Changing a nanobody against a DNA repair methyltransferase

The target is methylated-DNA--protein-cysteine methyltransferase from Bacillota.

Target sequence: MQTTCHYQSPLGDILLVSDEQGVCGLWFEDGRYYADTVEDDAQAGTSPALDQARRWLDEYFAGQAPTWLPPLHVQGTPFQRQVWERLVTIPYGHLVTYGELAKRVAKLRHRTSMSAQAVGNAVGKNHLSLFIPCHRVIGAHGNLTGYGGGLERKIALLELEGHLASDFSWPS

Starting nanobody and first template, numbered sequentially: EVQLVESGGGLVQPGRSLTLSCAASGFTISDYVMGWYRQAPGKQRELVAAIDEISSYYADSVKGRFTISRDNAKNSIYLQMNSLRPEDTALYYCAAAEDYSDEEYWGQGTQVTVSS

A model of the two together, with the target as the first chain:
Amino acid sequence: MQTTCHYQSPLGDILLVSDEQGVCGLWFEDGRYYADTVEDDAQAGTSPALDQARRWLDEYFAGQAPTWLPPLHVQGTPFQRQVWERLVTIPYGHLVTYGELAKRVAKLRHRTSMSAQAVGNAVGKNHLSLFIPCHRVIGAHGNLTGYGGGLERKIALLELEGHLASDFSWPS
Amino acid sequence: EVQLVESGGGLVQPGRSLTLSCAASGFTISDYVMGWYRQAPGKQRELVAAIDEISSYYADSVKGRFTISRDNAKNSIYLQMNSLRPEDTALYYCAAAEDYSDEEYWGQGTQVTVSS
Repeated sequence: MQTTCHYQSPLGDILLVSDEQGVCGLWFEDGRYYADTVEDDAQAGTSPALDQARRWLDEYFAGQAPTWLPPLHVQGTPFQRQVWERLVTIPYGHLVTYGELAKRVAKLRHRTSMSAQAVGNAVGKNHLSLFIPCHRVIGAHGNLTGYGGGLERKIALLELEGHLASDFSWPS
Repeated sequence: EVQLVESGGGLVQPGRSLTLSCAASGFTISDYVMGWYRQAPGKQRELVAAIDEISSYYADSVKGRFTISRDNAKNSIYLQMNSLRPEDTALYYCAAAEDYSDEEYWGQGTQVTVSS
């Protein structure tokens, strides 16, 4: 059974969801695929996993780089989970392109290459924003491609992590 | 054939307004982060404003003066530039970054010159 709560962040409301295995959802309000894995019988409340998630968010939005994660229950296809596993390895304050992420997923799968479109599709379906840091993936040349919480939030998160808005200007 | 075609540039006096238009063909802008970039002589190209289906972004130097908008039915984006300054003089480019991808497209640019 899923337990839900809301967290008020500087970037808007966050819906958090947990089950017996851990945190299984984190979404900003008005974002893509908002609450798409929340079950009809989910109930508002608290849980040990949600308490940890809230403490993590307190650290993160205070401008600190948390060195831990709450227990996560990552739900997706085997391929999606492999992509999200690679996302988790992108350190705070770092960026990778979709091409580089595809290379990392290919290595995990013991392949020489990987469809960048398939990788991008999986990134876009991330159910655990921030914990699985899809905001740290950018387009070629530093451009800002899609983010489930929207472009403005993506830039704000990257600025919180120490990037400058000028870092997202395309070089000529 | 993918194209971004900018229009609306020109010579204007300081304090005046211009509206730039960018018409996209060969793809649907709703699946893209659309943006306006500018490049002044001797400077790097910089992001001016960007828009997706959820939100918009503005560089600090244009905040409050410029407005980006999109019209999905016309497959176009716009940049309303108010209170123009000589520092806004640049070649303005329309750009499209495909959601969750390294794929990007650029227009040829339209010149904006702000001078007496």

All structures and outcomes here come from computer prediction, and none is measured.

Q: The binder's Glu53 and Asp99 form salt bridges with target Arg32, Tyr100 lies against target Tyr98 and nearby glycines, and Glu104 hydrogen-bonds to target His141 and Asn143. What does E53R+D99Y+Y100E+E104Y do?

A: Predicted affinity decreases sharply, and no reliable binding pose emerges. Losing the acidic partners of target Arg32 may contribute, though the replacements cannot be judged separately.

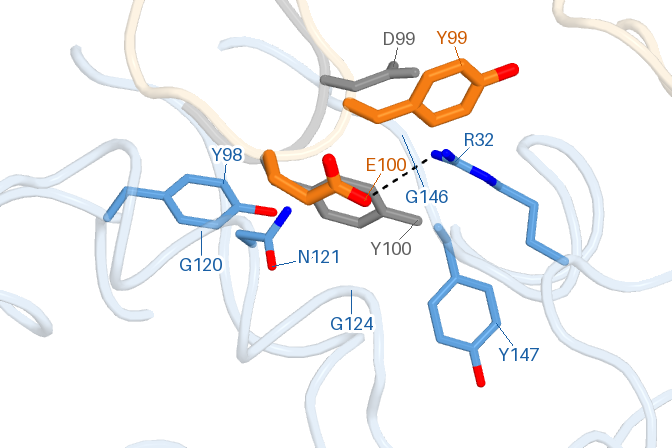
Y100E and D99Y, with old side chains gray, new ones orange, and target residues including Arg32 and Tyr98 blue. Throughout, dashed lines are the polar contacts of just the one model drawn; a bond that most other predictions lack is treated as absent in the text.

Q: What about V33W+D52R+A97V+E104Y? Binder Val33 and Asp52 touch target Leu151, while Ala97 and Glu104 meet target Asn143.

A: There is a large decrease in predicted affinity, and the binder's placement is uncertain. Every new side chain is bigger, so crowding is plausible.

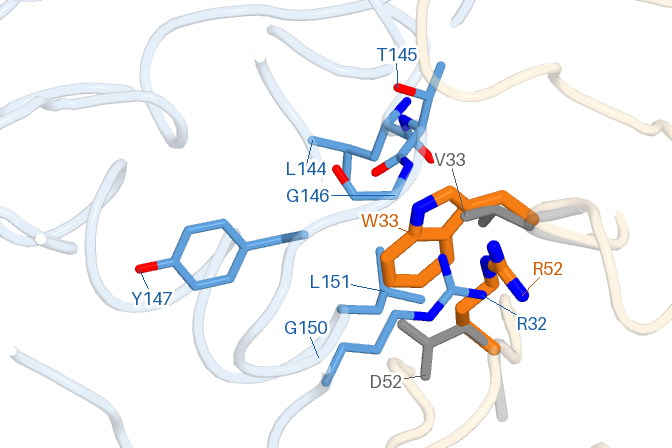
V33W and D52R, overlaid on the template's pose, near target Thr145 and Leu151.

Q: Binder Ile54 rests on target Gly31 and Gly150, Tyr100 sits against target Tyr98, and Ser101 grazes that same ring. How does I54F+Y100T+S101H fare?

A: Predicted affinity decreases greatly, leaving no trustworthy model of the complex. Threonine may be too short to replace the packing of binder Tyr100.

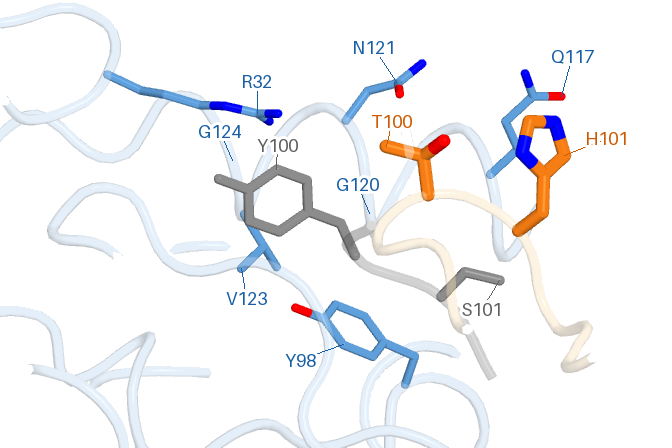
Y100T and S101H, overlaid on the template's pose, near target Tyr98 and Gly120.

Q: I54F+S55D+E98R+Y100F also alters binder Ile54 and Tyr100, along with Ser55, which hydrogen-bonds to the backbone of target Leu151 and Glu152, and Glu98, which brushes target Thr145. What follows?

A: A steep decrease in predicted affinity follows, with no dependable pose. One possible cause is repulsion between the new Asp55 and target Glu152.

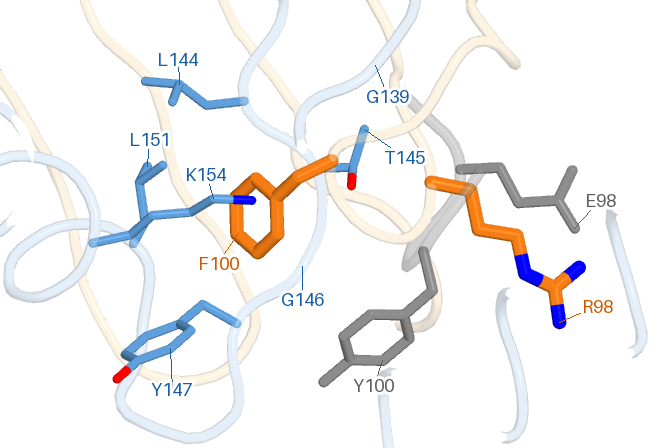
Y100F and E98R, overlaid on the template's pose, near target Thr145 and Gly146.

Q: Binder Val33 contacts target Thr145 and Leu151, Glu98 skims that threonine, and Asp99 pairs with target Arg32. What is the effect of V33A+E98K+D99R?

A: Predicted affinity increases, and this variant becomes the template. In the binder, Ala33 keeps valine's partners, Lys98 makes only light contact, and Tyr57 loses touch with target Leu151. The new Arg99 trades the salt bridge for a like charge near target Arg32. These contacts do not explain the gain, but they suggest that this bridge is dispensable.

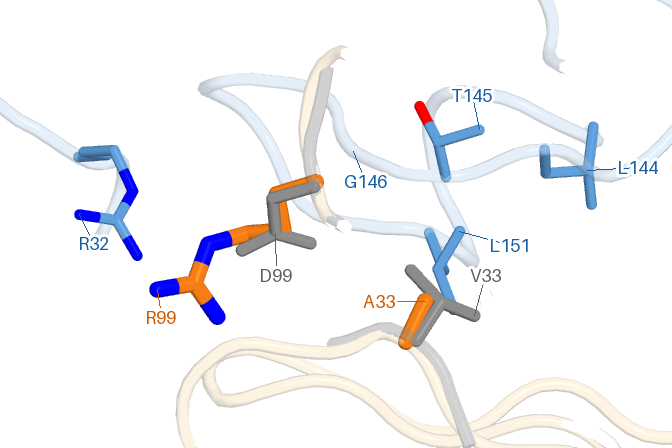
V33A and D99R with target Arg32, Thr145 and Leu151.

Q: What happens with E53G+Y57N, given that binder Glu53 pairs with target Arg32 and binder Tyr57 leans on target Ile155?

A: Predicted affinity decreases markedly, and the binder cannot be placed with confidence. Glycine cannot form a salt bridge and asparagine offers little nonpolar surface, so either could be responsible.

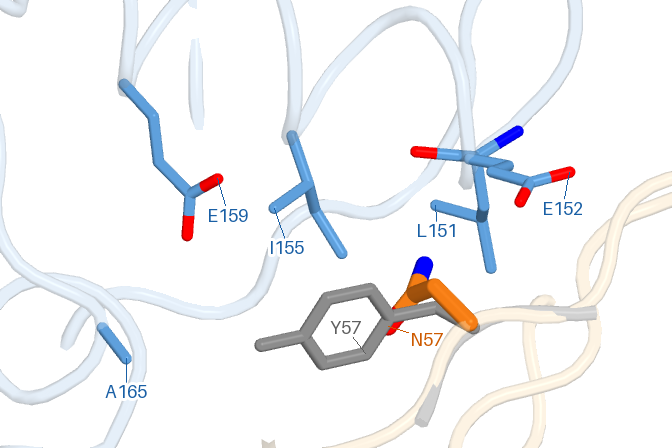
Y57N, overlaid on the template's pose, near target Leu151 and Ile155.

Q: Binder Tyr57 touches target Ile155, and binder Asp102 hydrogen-bonds to the backbone of target Tyr98, Gly99 and Ala140. How does Y57L+D102S compare?

A: It brings a large decrease in predicted affinity. The new Leu57 meets target Leu151 and Glu152 instead, while Ser102 bonds only to target Ala140. A carboxylate suits the exposed backbone amides at the start of a helix, so losing it near target Tyr98 and Gly99 probably contributes.

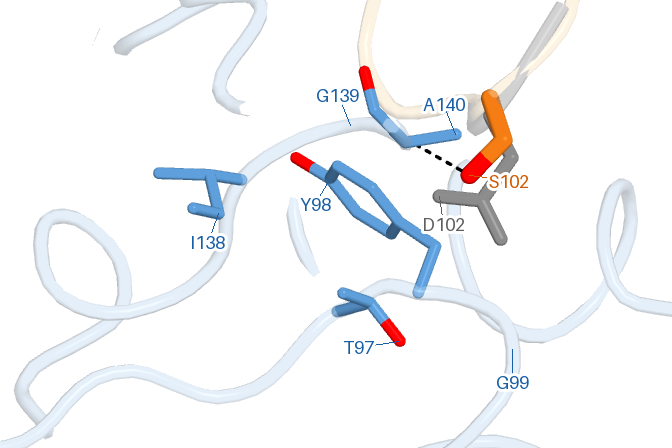
D102S with target Tyr98, Gly99 and Ala140.

Q: Binder Ala50 grazes target Leu151, Asp52 and Ser55 bond to that leucine's backbone, and Glu104 bonds to target His141 and Asn143. What comes of A50S+D52S+S55N+E104Y?

A: Predicted affinity decreases heavily, without a credible pose. Disturbed hydrogen bonding at either patch could account for it.

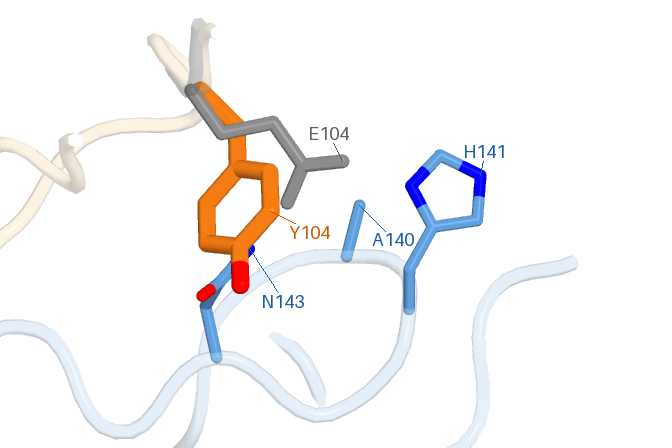
E104Y, overlaid on the template's pose, near target His141 and Asn143.

Q: What does I54S+A97F+R99N do? In the binder, Ile54 covers target Gly31, Gly149 and Gly150, Ala97 meets target Asn143 and Thr145, and Arg99 touches target Gly146.

A: Predicted affinity decreases. The new Asn99 bonds to the backbone of target Gly146, but Ser54 makes only glancing contact. Target Thr145 loses both its packing with binder position 97 and its backbone hydrogen bond with binder Tyr100. These losses seem to outweigh the added bond.

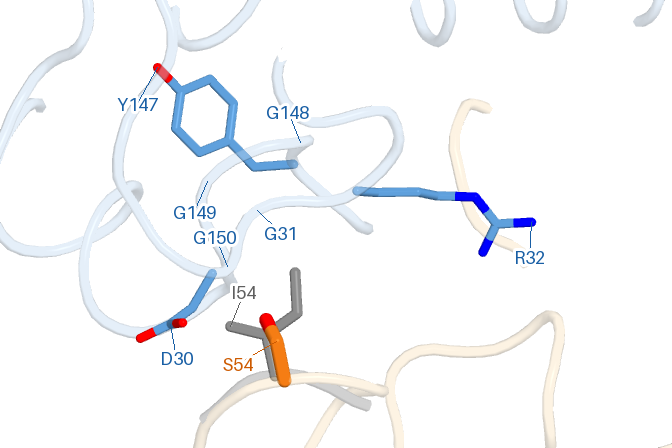
I54S with target Gly31, Gly149 and Gly150.

Q: Binder Ala33 and Asp52 contact target Leu151, Ile54 covers the target's loop glycines, and Asp102 bonds to the target's backbone. How does A33H+D52F+I54Y+D102S perform?

A: The decrease in predicted affinity is severe, and the pose is unresolved. Added bulk near target Leu151 and the missing carboxylate at binder position 102 are both possible causes.

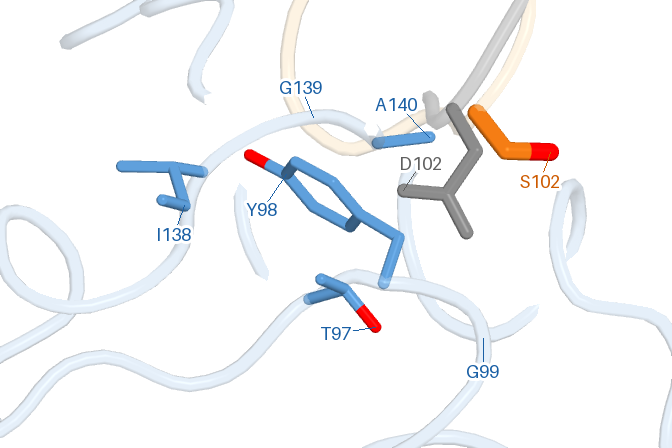
D102S, overlaid on the template's pose, near target Tyr98 and Ala140.

Q: Binder Ala33 touches target Thr145 and Leu151, Ile54 lies over the same glycines, Tyr100 rests against target Tyr98, and Glu104 bonds to target His141 and Asn143. What about A33V+I54F+Y100H+E104D?

A: Predicted affinity increases, making this the template. Binder Phe54 extends its packing to target Arg32 and Gly148. Binder His100 adds a hydrogen bond to target Tyr98 while still lying against target Gly120 and Gly124. Binder Val33 and Asp104 keep their predecessors' partners. Elsewhere, binder Lys63 gains a salt bridge to target Glu152, while binder Asp52 and Ser55 give up some bonding to the target's backbone.

Flat rings fit well over glycines, which may explain the gain. Still, I54F also appears in earlier variants that fare badly, and no replacement can take sole credit.

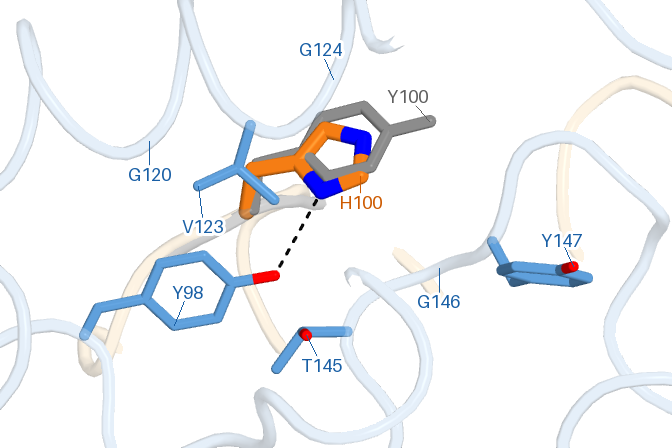
Y100H with target Tyr98, Gly120, Gly124 and Thr145.

Q: Binder Ala50 brushes target Leu151, and binder Phe54 spans target Arg32 and the loop glycines. What does A50T+F54Y change?

A: Predicted affinity decreases. Binder Thr50 makes only faint contact. Binder Tyr54 keeps target Arg32 and bonds to the backbone of target Tyr147, but leaves the glycines. Satisfying the hydroxyl may pull the ring from a better seat.

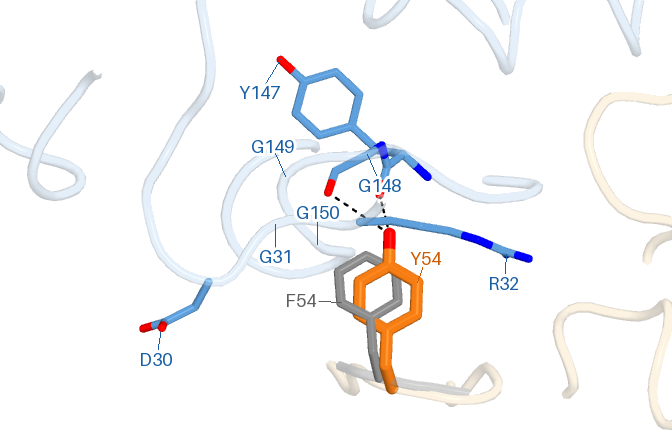
F54Y with target Arg32, Tyr147 and Gly149.

Q: How does V33N+A50M+A97S+H100N fare? Binder Val33 and Ala50 lie by target Leu151, Ala97 touches target Asn143, and His100 bonds to target Tyr98.

A: Predicted affinity decreases sharply, and no convincing complex forms in the model. Polar asparagine may suit the target's leucine poorly, and binder position 100 may need its ring.

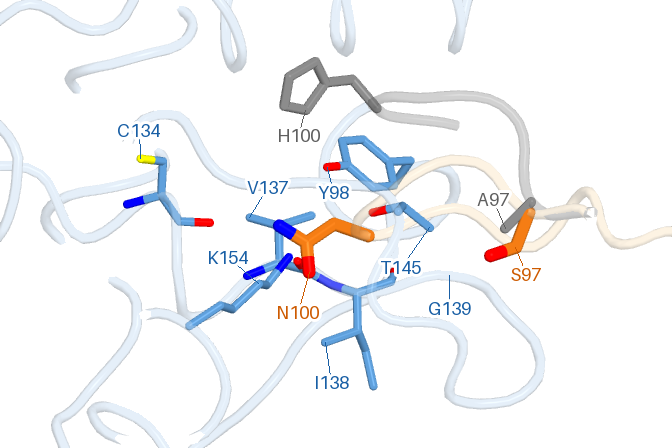
H100N and A97S, overlaid on the template's pose, near target Tyr98 and Thr145.

Q: Binder Glu53 pairs with target Arg32, binder Arg99 sits close by, and Ser56 skims target Leu151 and Glu152. What results from E53R+S56T+R99D?

A: A large decrease in predicted affinity results, with the pose in doubt. Since the starting binder accommodates Asp99, suspicion falls on E53R, which would confront target Arg32 with another positive charge.

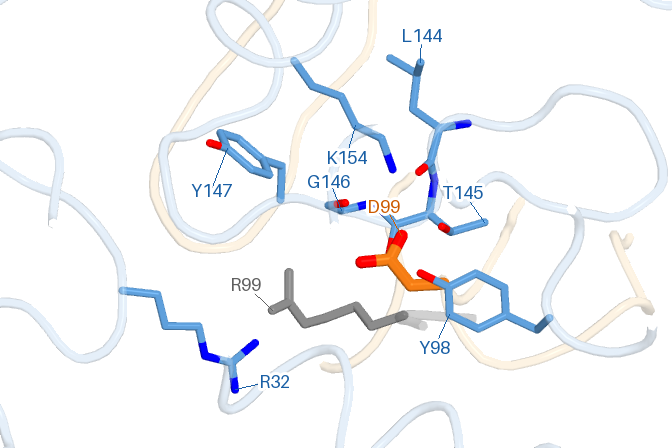
R99D, overlaid on the template's pose, near target Arg32 and Gly146.

Q: Binder Asp52 rests on target Leu151, Ser55 bonds to that leucine's backbone, and Ser56 just reaches it. What is the effect of D52W+S55V+S56M?

A: Predicted affinity decreases greatly, and the contacts cannot be read reliably. Tryptophan may not fit, and valine lacks serine's hydrogen-bonding hydroxyl.

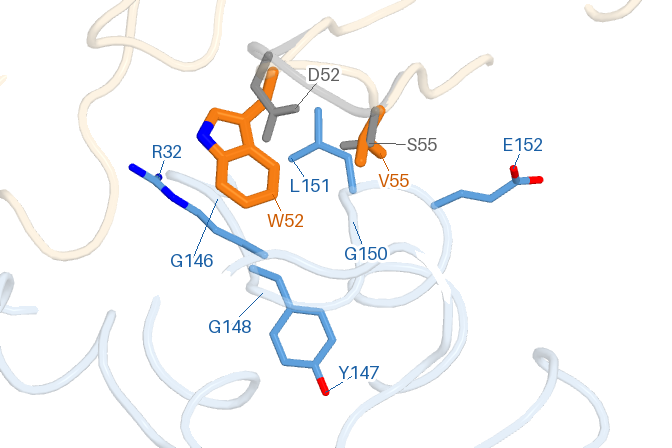
S55V and D52W, overlaid on the template's pose, near target Gly150 and Leu151.

Q: Binder Glu53 forms a salt bridge with target Arg32, while binder Tyr58 has no consistent partner on the target. What does E53D+Y58I do?

A: Predicted affinity increases, and both replacements are kept. Binder Asp53 preserves the bridge, Ile58 likewise finds no lasting contact, and Tyr57 gains packing against target Glu152. The shorter acid might hold the bridge with less flexibility, but its effect is not isolated.

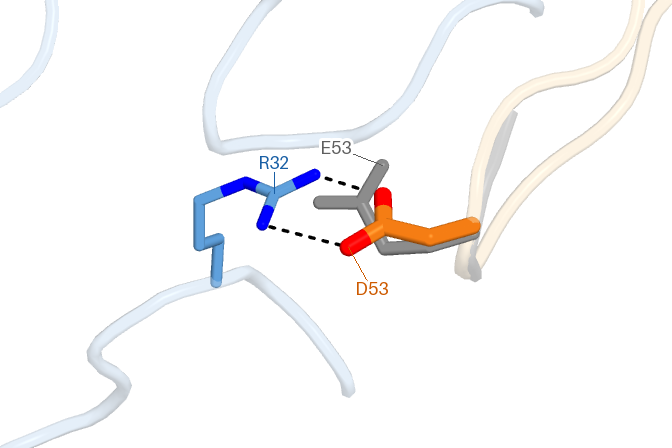
E53D with target Arg32.

This last variant is the best overall, with a large increase in predicted affinity over the start. It carries E53D+I54F+Y58I+E98K+D99R+Y100H+E104D.

Final sequence: EVQLVESGGGLVQPGRSLTLSCAASGFTISDYVMGWYRQAPGKQRELVAAIDDFSSYIADSVKGRFTISRDNAKNSIYLQMNSLRPEDTALYYCAAAKRHSDEDYWGQGTQVTVSS

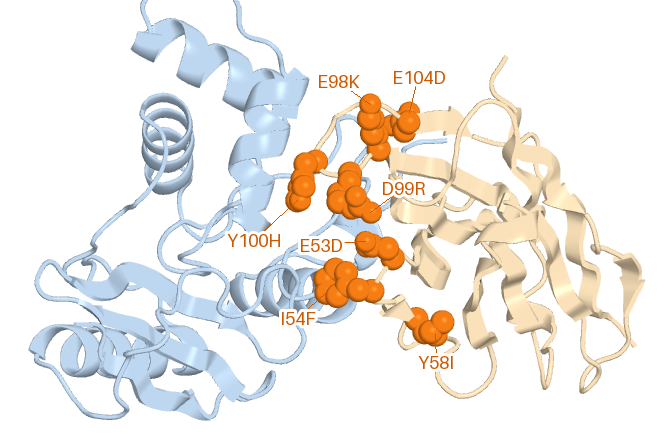
The whole final complex, with the target pale blue, the binder pale orange, and side chains that differ from the start as orange spheres.

In the binder's CDR2 loop, the predictions favor an acid at 53 for target Arg32, phenylalanine at 54 over the loop glycines, compact Asp52 and Ser55 beside target Leu151, and Tyr57 against target Ile155. In CDR3, they favor a small residue at 97, histidine at 100 against target Tyr98, aspartate at 102 for the target's backbone, and an acid at 104 for target His141 and Asn143. Valine or alanine serves at binder position 33, and the unchanged framework residue Trp106 rests on target Trp170.

The predictions disfavor variants that remove the acids at binder positions 53, 102 or 104, add bulk at 33, 52 or 97, or lose the ring at 100. Because every variant combines replacements, each of these preferences remains an inference.